# Side-chain swaps in a minibinder against a DUF2267 protein

The starting design was a 63-residue minibinder that laid its second and third helices, and the loop between them, against a mostly helical face of a DUF2267 domain-containing protein from Cyanophyceae.

Target sequence: MTGIATFDRTLEQTHTWVNDIAQILKCENKEQVFQGLRVTLHKLRDRLTVEEAAHLGAQLPVLLTGFYYEDWKPATNPDKTRSQGQFLQSVEEQLPAWESTNISIENLVRAVFNMISSRVSAGEVKEVINMMPDEIKQLWPEPMQAEVAASRQ

Starting binder: MRERIDAILRARGFYPPERMLILALVEEATDILGDADLVYFAGVVGREVLRQRAARERRRRHQ

A model of the two together, with the target as the first chain:
Amino acid sequence: MTGIATFDRTLEQTHTWVNDIAQILKCENKEQVFQGLRVTLHKLRDRLTVEEAAHLGAQLPVLLTGFYYEDWKPATNPDKTRSQGQFLQSVEEQLPAWESTNISIENLVRAVFNMISSRVSAGEVKEVINMMPDEIKQLWPEPMQAEVAASRQ
Amino acid sequence: MRERIDAILRARGFYPPERMLILALVEEATDILGDADLVYFAGVVGREVLRQRAARERRRRHQ
């Protein structure tokens, strides 16, 4: 009856995150949405300093942290590519089945970043965006971009 | 998929109440996790079940 109640909570939280993204994308295939979320988090993680990647990880549902930390090689952080196109391509390369959704990788990433912006603390989201090159910052919701720009002043 | 995961749990020595608990959580995840990820999730839950079992056995030995 009890003893693993934390898994009930984390499963509910994970469903909420996947459903948010699925609604934004109008995508009924939640398994594909979950895989998209997983890969996007990996590519986001790899662009952060190790410290910030850990800070972001601390705000994920526990189920997602297991997937978030898969195959992580923190000695290679941060990835220094600056191009939005290279970032999106890196996501696409890890999602060969995504093509069947007829949804662009750009829209997937924008949906994931939108969901993160609503579920993770504003302070943490601002730190994450501040580490992004300008071309990649553009994938985040405009209100969050505006908050980051205002904070610099 | 339920039957396959239950067979794996039996082979790993999980008791029936433990298997029921793990399978109930797995069933709640079937709408978002594909087969391989369900097996991974069952493994994560199973490791916690074993950790809790070991903790109970340590308390019993100190009684």

The binder's Leu25, Phe41, Val44 and Val45 covered a hydrophobic patch that included target Ile4, Phe7 and Leu63. Binder Ile32 and Leu33 reached from the loop to target His15, Val18 and Phe34, while binder Asp37 formed a salt bridge with target Arg38. All structures and binding changes were computed, not measured at the bench. Each candidate was compared with its parent sequence, the best design up to that point.

## Ile32His + Tyr40Phe

Relative to the parent sequence, predicted binding deteriorated with Ile32His + Tyr40Phe. Ile32 had rested against target His15 and Val18, and Tyr40, in helix 3, against target Phe67. The candidate could not be placed reliably. A polar histidine may have suited the loop site poorly, but neither swap was tested alone.

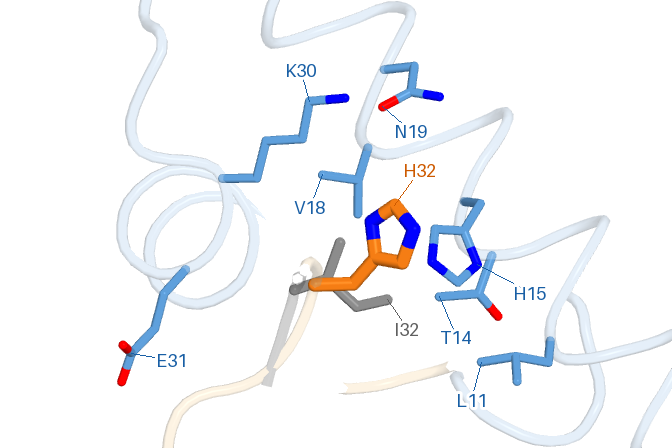
Ile32His overlaid on the parent's pose near target His15 and Val18, with the old side chain gray, the new one orange and target residues blue. In every panel, a dashed line is a polar contact in that particular model; some don't hold up in repeat predictions, and the text doesn't count them.

## Glu28Ala + Tyr40Val

Introduced together, Glu28Ala + Tyr40Val were a setback for modelled binding. Glu28, in helix 2, had touched target Leu11 and made a backbone hydrogen bond to target His15. Alanine removed a negative charge near target Asp8, but both swaps also shortened contacting side chains. Without a dependable pose, the cause remained unresolved.

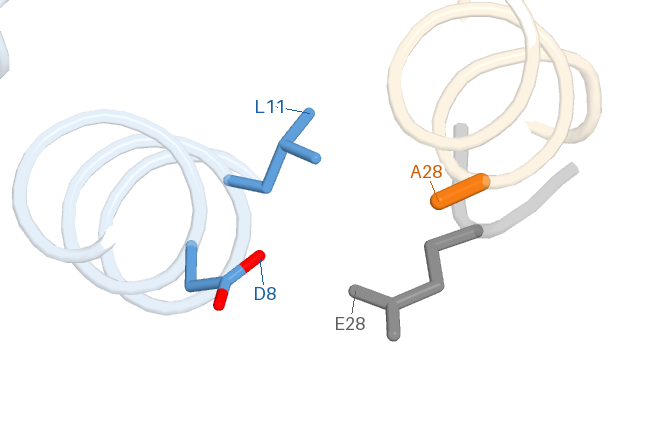
Glu28Ala beside target Asp8 and Leu11.

## Asp37Glu + Val45Leu

With Asp37Glu + Val45Leu, computed binding got worse. In helix 3, Asp37 had engaged target Gln35, Arg38 and Phe67, and Val45 had met target Phe7. The new arrangement was uncertain. Glutamate kept the charge, so its extra length may have disturbed the polar contacts, although leucine could have contributed.

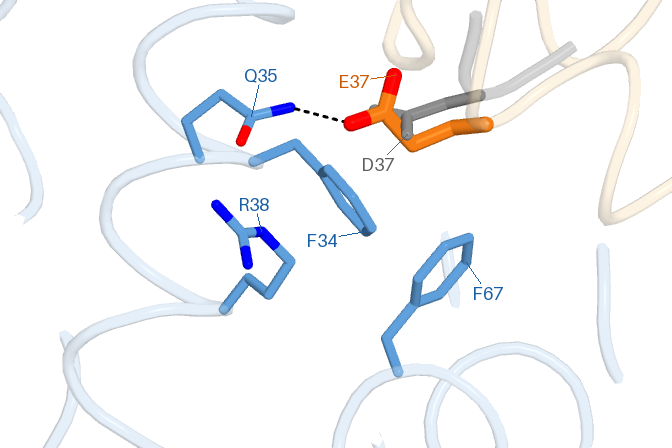
Asp37Glu among target Phe34, Gln35, Arg38 and Phe67.

## Tyr40Asp

According to the prediction, the Tyr40Asp candidate bound about as well as the parent sequence, which was retained. Position 40 lost its contact with target Phe67, while binder Asp31 gained a backbone hydrogen bond to target Glu31 and binder Ile32 reached target Phe34. The ring appeared dispensable, or else these gains offset its loss.

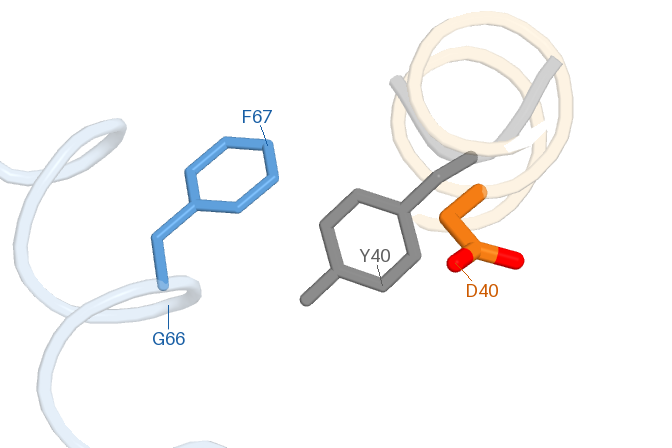
Tyr40Asp near target Gly66 and Phe67.

## Tyr40Gln + Phe41Tyr

For Tyr40Gln + Phe41Tyr, expected binding fell below that of the parent sequence. Phe41, in helix 3, had lain against target Leu63, and no trustworthy pose emerged after the swaps. Since position 40 had tolerated aspartate, a hydroxyl entering hydrophobic surroundings at position 41 was the likelier cause.

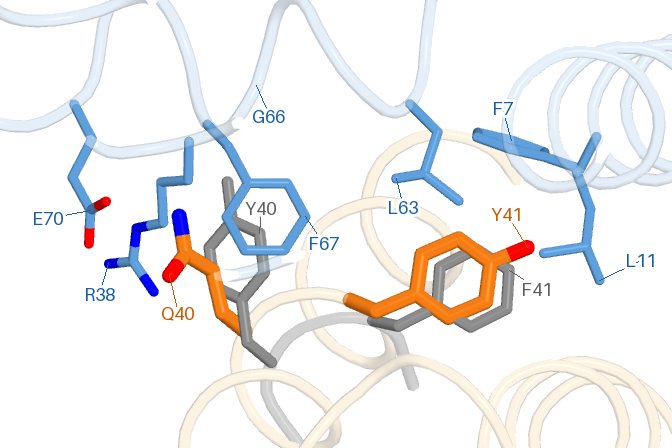
Tyr40Gln + Phe41Tyr with target Phe7, Leu11, Leu63 and Phe67.

## Leu25Glu + Val45Leu

In this binder, Leu25Glu + Val45Leu was a neutral change for predicted binding and was not kept. Leu45 preserved the contact with target Phe7. In helix 2, Glu25 gave up leucine's packing against target Ile4, Phe7 and Asp8 and put a like charge near that aspartate. The contacts did not explain why this cost so little.

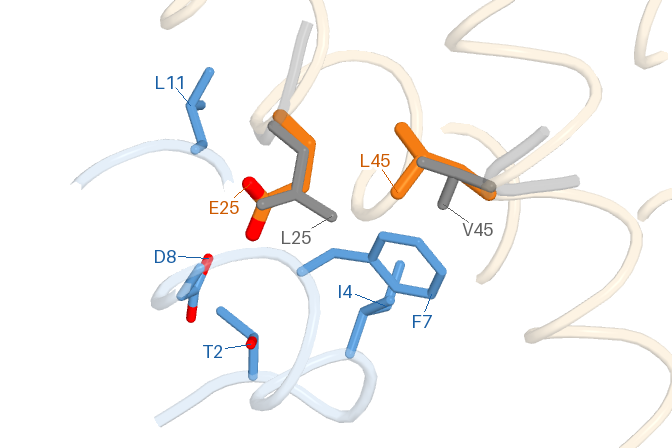
Leu25Glu + Val45Leu facing target Ile4, Phe7 and Asp8.

## Leu25Tyr

When it came to Leu25Tyr, modelled binding got better. Tyrosine kept leucine's contacts, extended to target Leu11, and formed hydrogen bonds with target Asp8 and the backbone of target Ile4. A ring tipped with a hydroxyl plausibly suited this hydrophobic patch and its polar rim. Binder Phe41 also gained contacts with target Phe7 and Leu11, and the swap was carried forward.

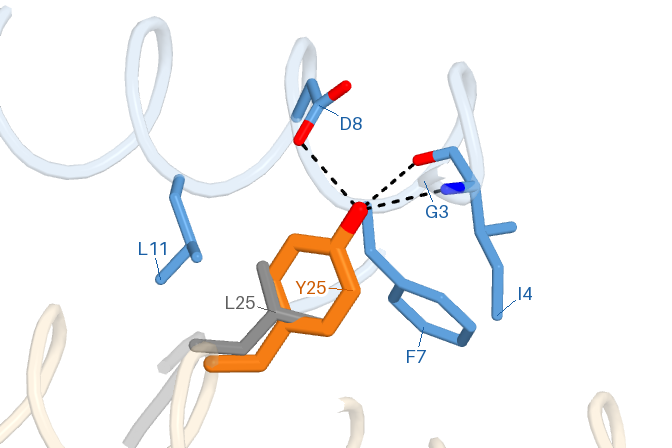
Leu25Tyr among target Ile4, Phe7, Asp8 and Leu11.

## Glu18Asn + Leu21Glu

The Glu18Asn + Leu21Glu candidate was predicted to bind far worse than the parent sequence. Both helix 2 residues had touched target Met1, and Leu21 had also covered target Ile4. No reliable pose was obtained. Placing a charge against these nonpolar side chains may have been costly, though the two effects were not separated.

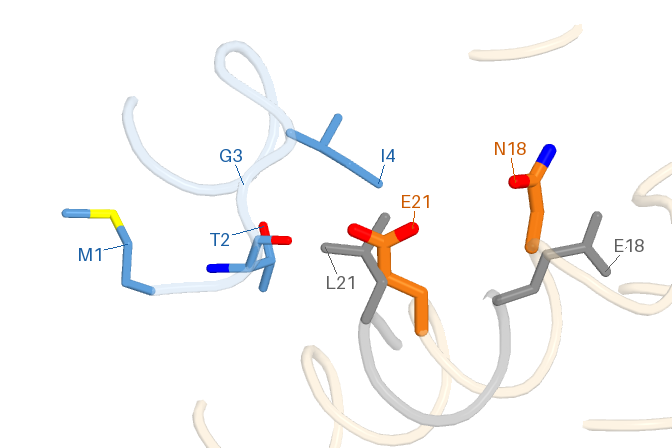
Glu18Asn + Leu21Glu near target Met1 and Ile4.

## Glu28Val

Against the parent sequence, computed binding declined with Glu28Val. Valine kept both the packing against target Leu11 and the backbone hydrogen bond to target His15, so the contacts offered no explanation. Its branching close to the backbone may have fitted the end of helix 2 poorly.

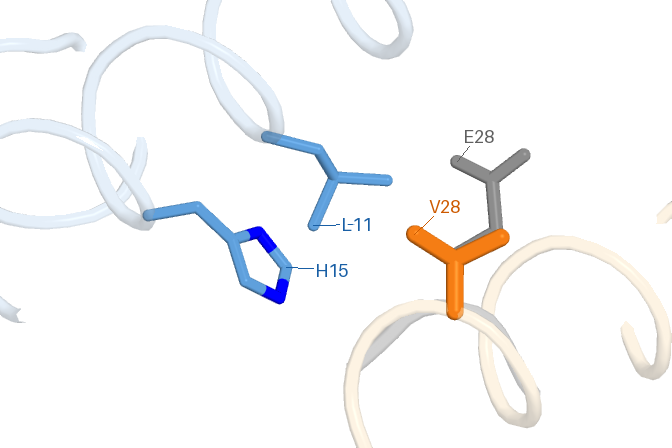
Glu28Val beside target Leu11 and His15.

## Val44Met

Introduced into helix 3, Val44Met was an improvement for predicted binding. Valine had reached only target Phe7, whereas methionine also touched target Val62 and Leu63. The longer, flexible side chain probably filled the hydrophobic space between them. Met44 joined Tyr25 in the parent sequence.

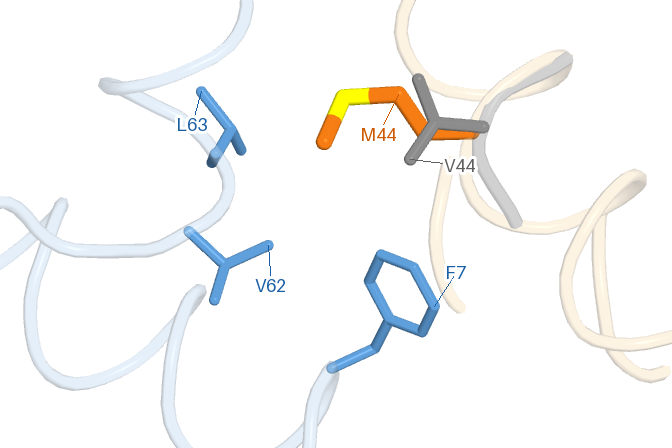
Val44Met with target Phe7, Val62 and Leu63.

## Leu33Lys

With Leu33Lys, expected binding got much worse. The loop leucine had nestled against target Phe34, and the lysine candidate had no well-defined placement. This suggested that the site needed nonpolar packing and could not readily accommodate a charge.

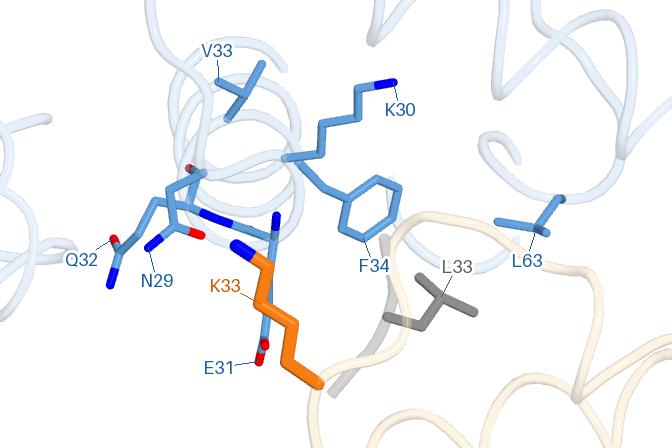
Leu33Lys overlaid on the parent's pose near target Glu31, Phe34 and Leu63.

## Met20Gln + Asp31Leu

By the prediction, Met20Gln + Asp31Leu bound far less well than the parent sequence. In helix 2, Gln20 lost methionine's contact with target Met1. In the loop, Leu31 still touched target His15 but lacked aspartate's hydrogen bond to it. Either loss could have been responsible.

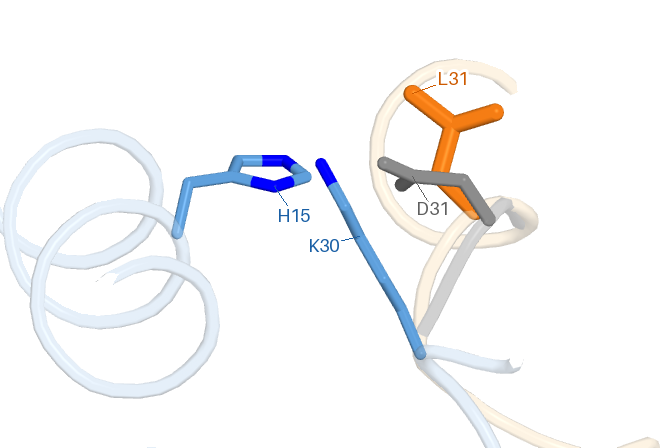
Asp31Leu beside target His15 and Lys30.

## Asp37Tyr + Tyr40Ile

Modelled binding deteriorated sharply from the parent sequence with Asp37Tyr + Tyr40Ile. Tyr37 hydrogen-bonded to target Arg38 but forfeited the salt bridge and the bond to target Gln35. Ile40 lost tyrosine's contacts with target Gly66 and Phe67, and binder Asp31 lost its bond to target His15. Given the earlier tolerance at position 40, removing Asp37 probably mattered more.

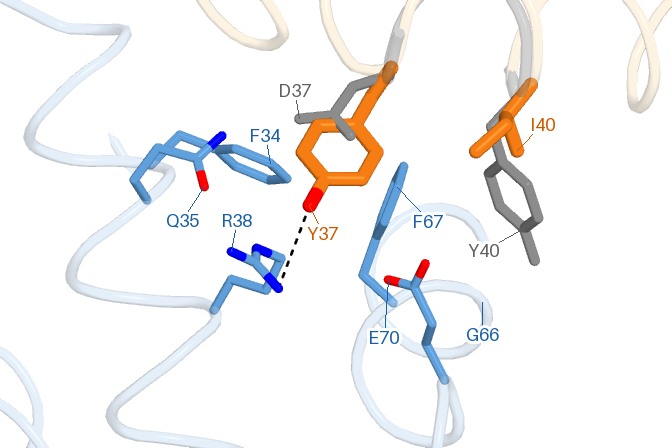
Asp37Tyr + Tyr40Ile among target Gln35, Arg38, Gly66 and Phe67.

## Pro17Asp + Gly34Asn

In this binder, Pro17Asp + Gly34Asn was a gain for computed binding, and both swaps were kept. Pro17, in helix 2, had only grazed target Met1, and Asp17 made no lasting contact. In the loop, Asn34 settled against target Glu31, which glycine had scarcely reached, and binder Leu33 added target Leu63. Better seating of the loop was a possible reason, but neither swap was isolated.

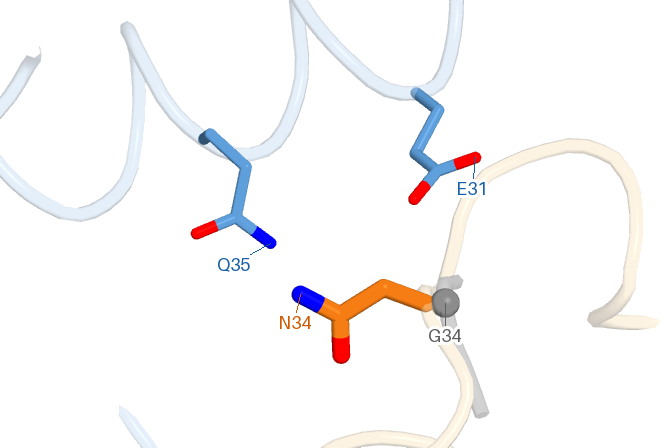
Gly34Asn near target Glu31 and Gln35.

## Glu28Gly + Tyr40Val

As for Glu28Gly + Tyr40Val, predicted binding got better, and the pair entered the parent sequence. Gly28 only brushed target Leu11 and His15. Val40 still met target Phe67 but lost tyrosine's hydrogen bond to the backbone of target Gly66, a residue that binder Met44 now touched. These mostly reduced contacts did not explain the gain. Val40 had also appeared in a poorer candidate with Ala28, so the partner swap or the intervening changes presumably mattered.

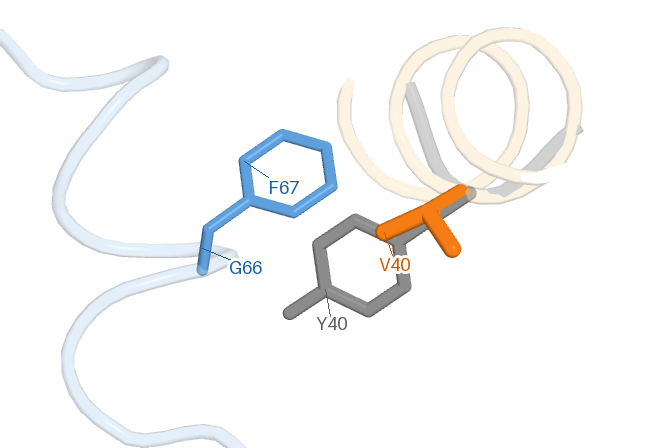
Tyr40Val beside target Gly66 and Phe67.

## Phe41Trp

The Phe41Trp candidate was predicted to bind much like the parent sequence and was not adopted. Tryptophan retained target Phe7, Leu11 and Leu63 and added target Thr10. However, binder Leu33 lost target Leu63 and binder Met44 lost target Phe7, suggesting that the larger ring gained surface at its neighbors' expense.

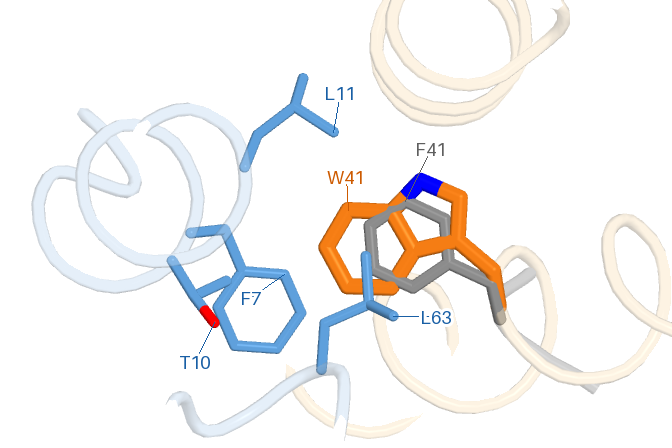
Phe41Trp among target Phe7, Thr10, Leu11 and Leu63.

## Pro17Asp + Leu25Tyr + Glu28Gly + Gly34Asn + Tyr40Val + Val44Met

The best design combined these six swaps. It had a confidently modelled interface and was predicted to bind far better than the starting design.

Final binder: MRERIDAILRARGFYPDERMLILAYVEGATDILNDADLVVFAGMVGREVLRQRAARERRRRHQ

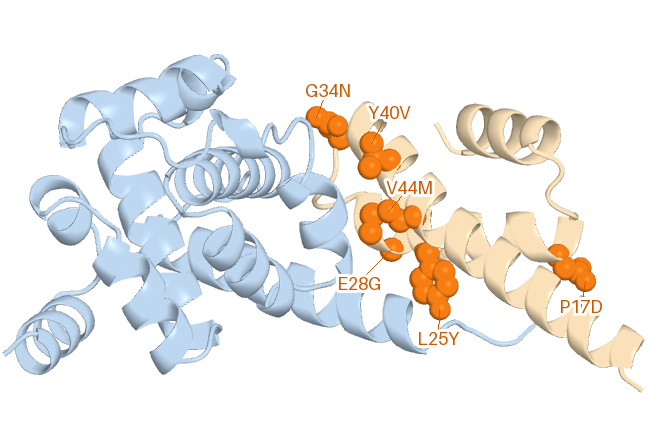
The whole final complex, with the target pale blue, the binder pale orange and side chains that differ from the start as orange spheres.

The predictions favored broad hydrophobic coverage of target Ile4, Phe7, Leu11, Val62 and Leu63. On the binder, this meant leucine at 21, a hydrogen-bonding tyrosine at 25, phenylalanine at 41, where tryptophan added no benefit, and a long, flexible methionine at 44. Nonpolar Ile32 and Leu33 seated the binder's loop, while its Asp31 and Asp37 supplied polar contacts to target His15, Gln35 and Arg38. Small residues at binder positions 28 and 40 were favored only as one particular pair, and Asn34 was assessed only alongside Asp17.

The predictions most clearly disfavored lysine at binder position 33 and, less strongly, valine at 28. Evidence from paired swaps also argued, more tentatively, against a charge at 21, histidine at 32, a hydroxyl on the ring at 41, and replacing the aspartate at either 31 or 37.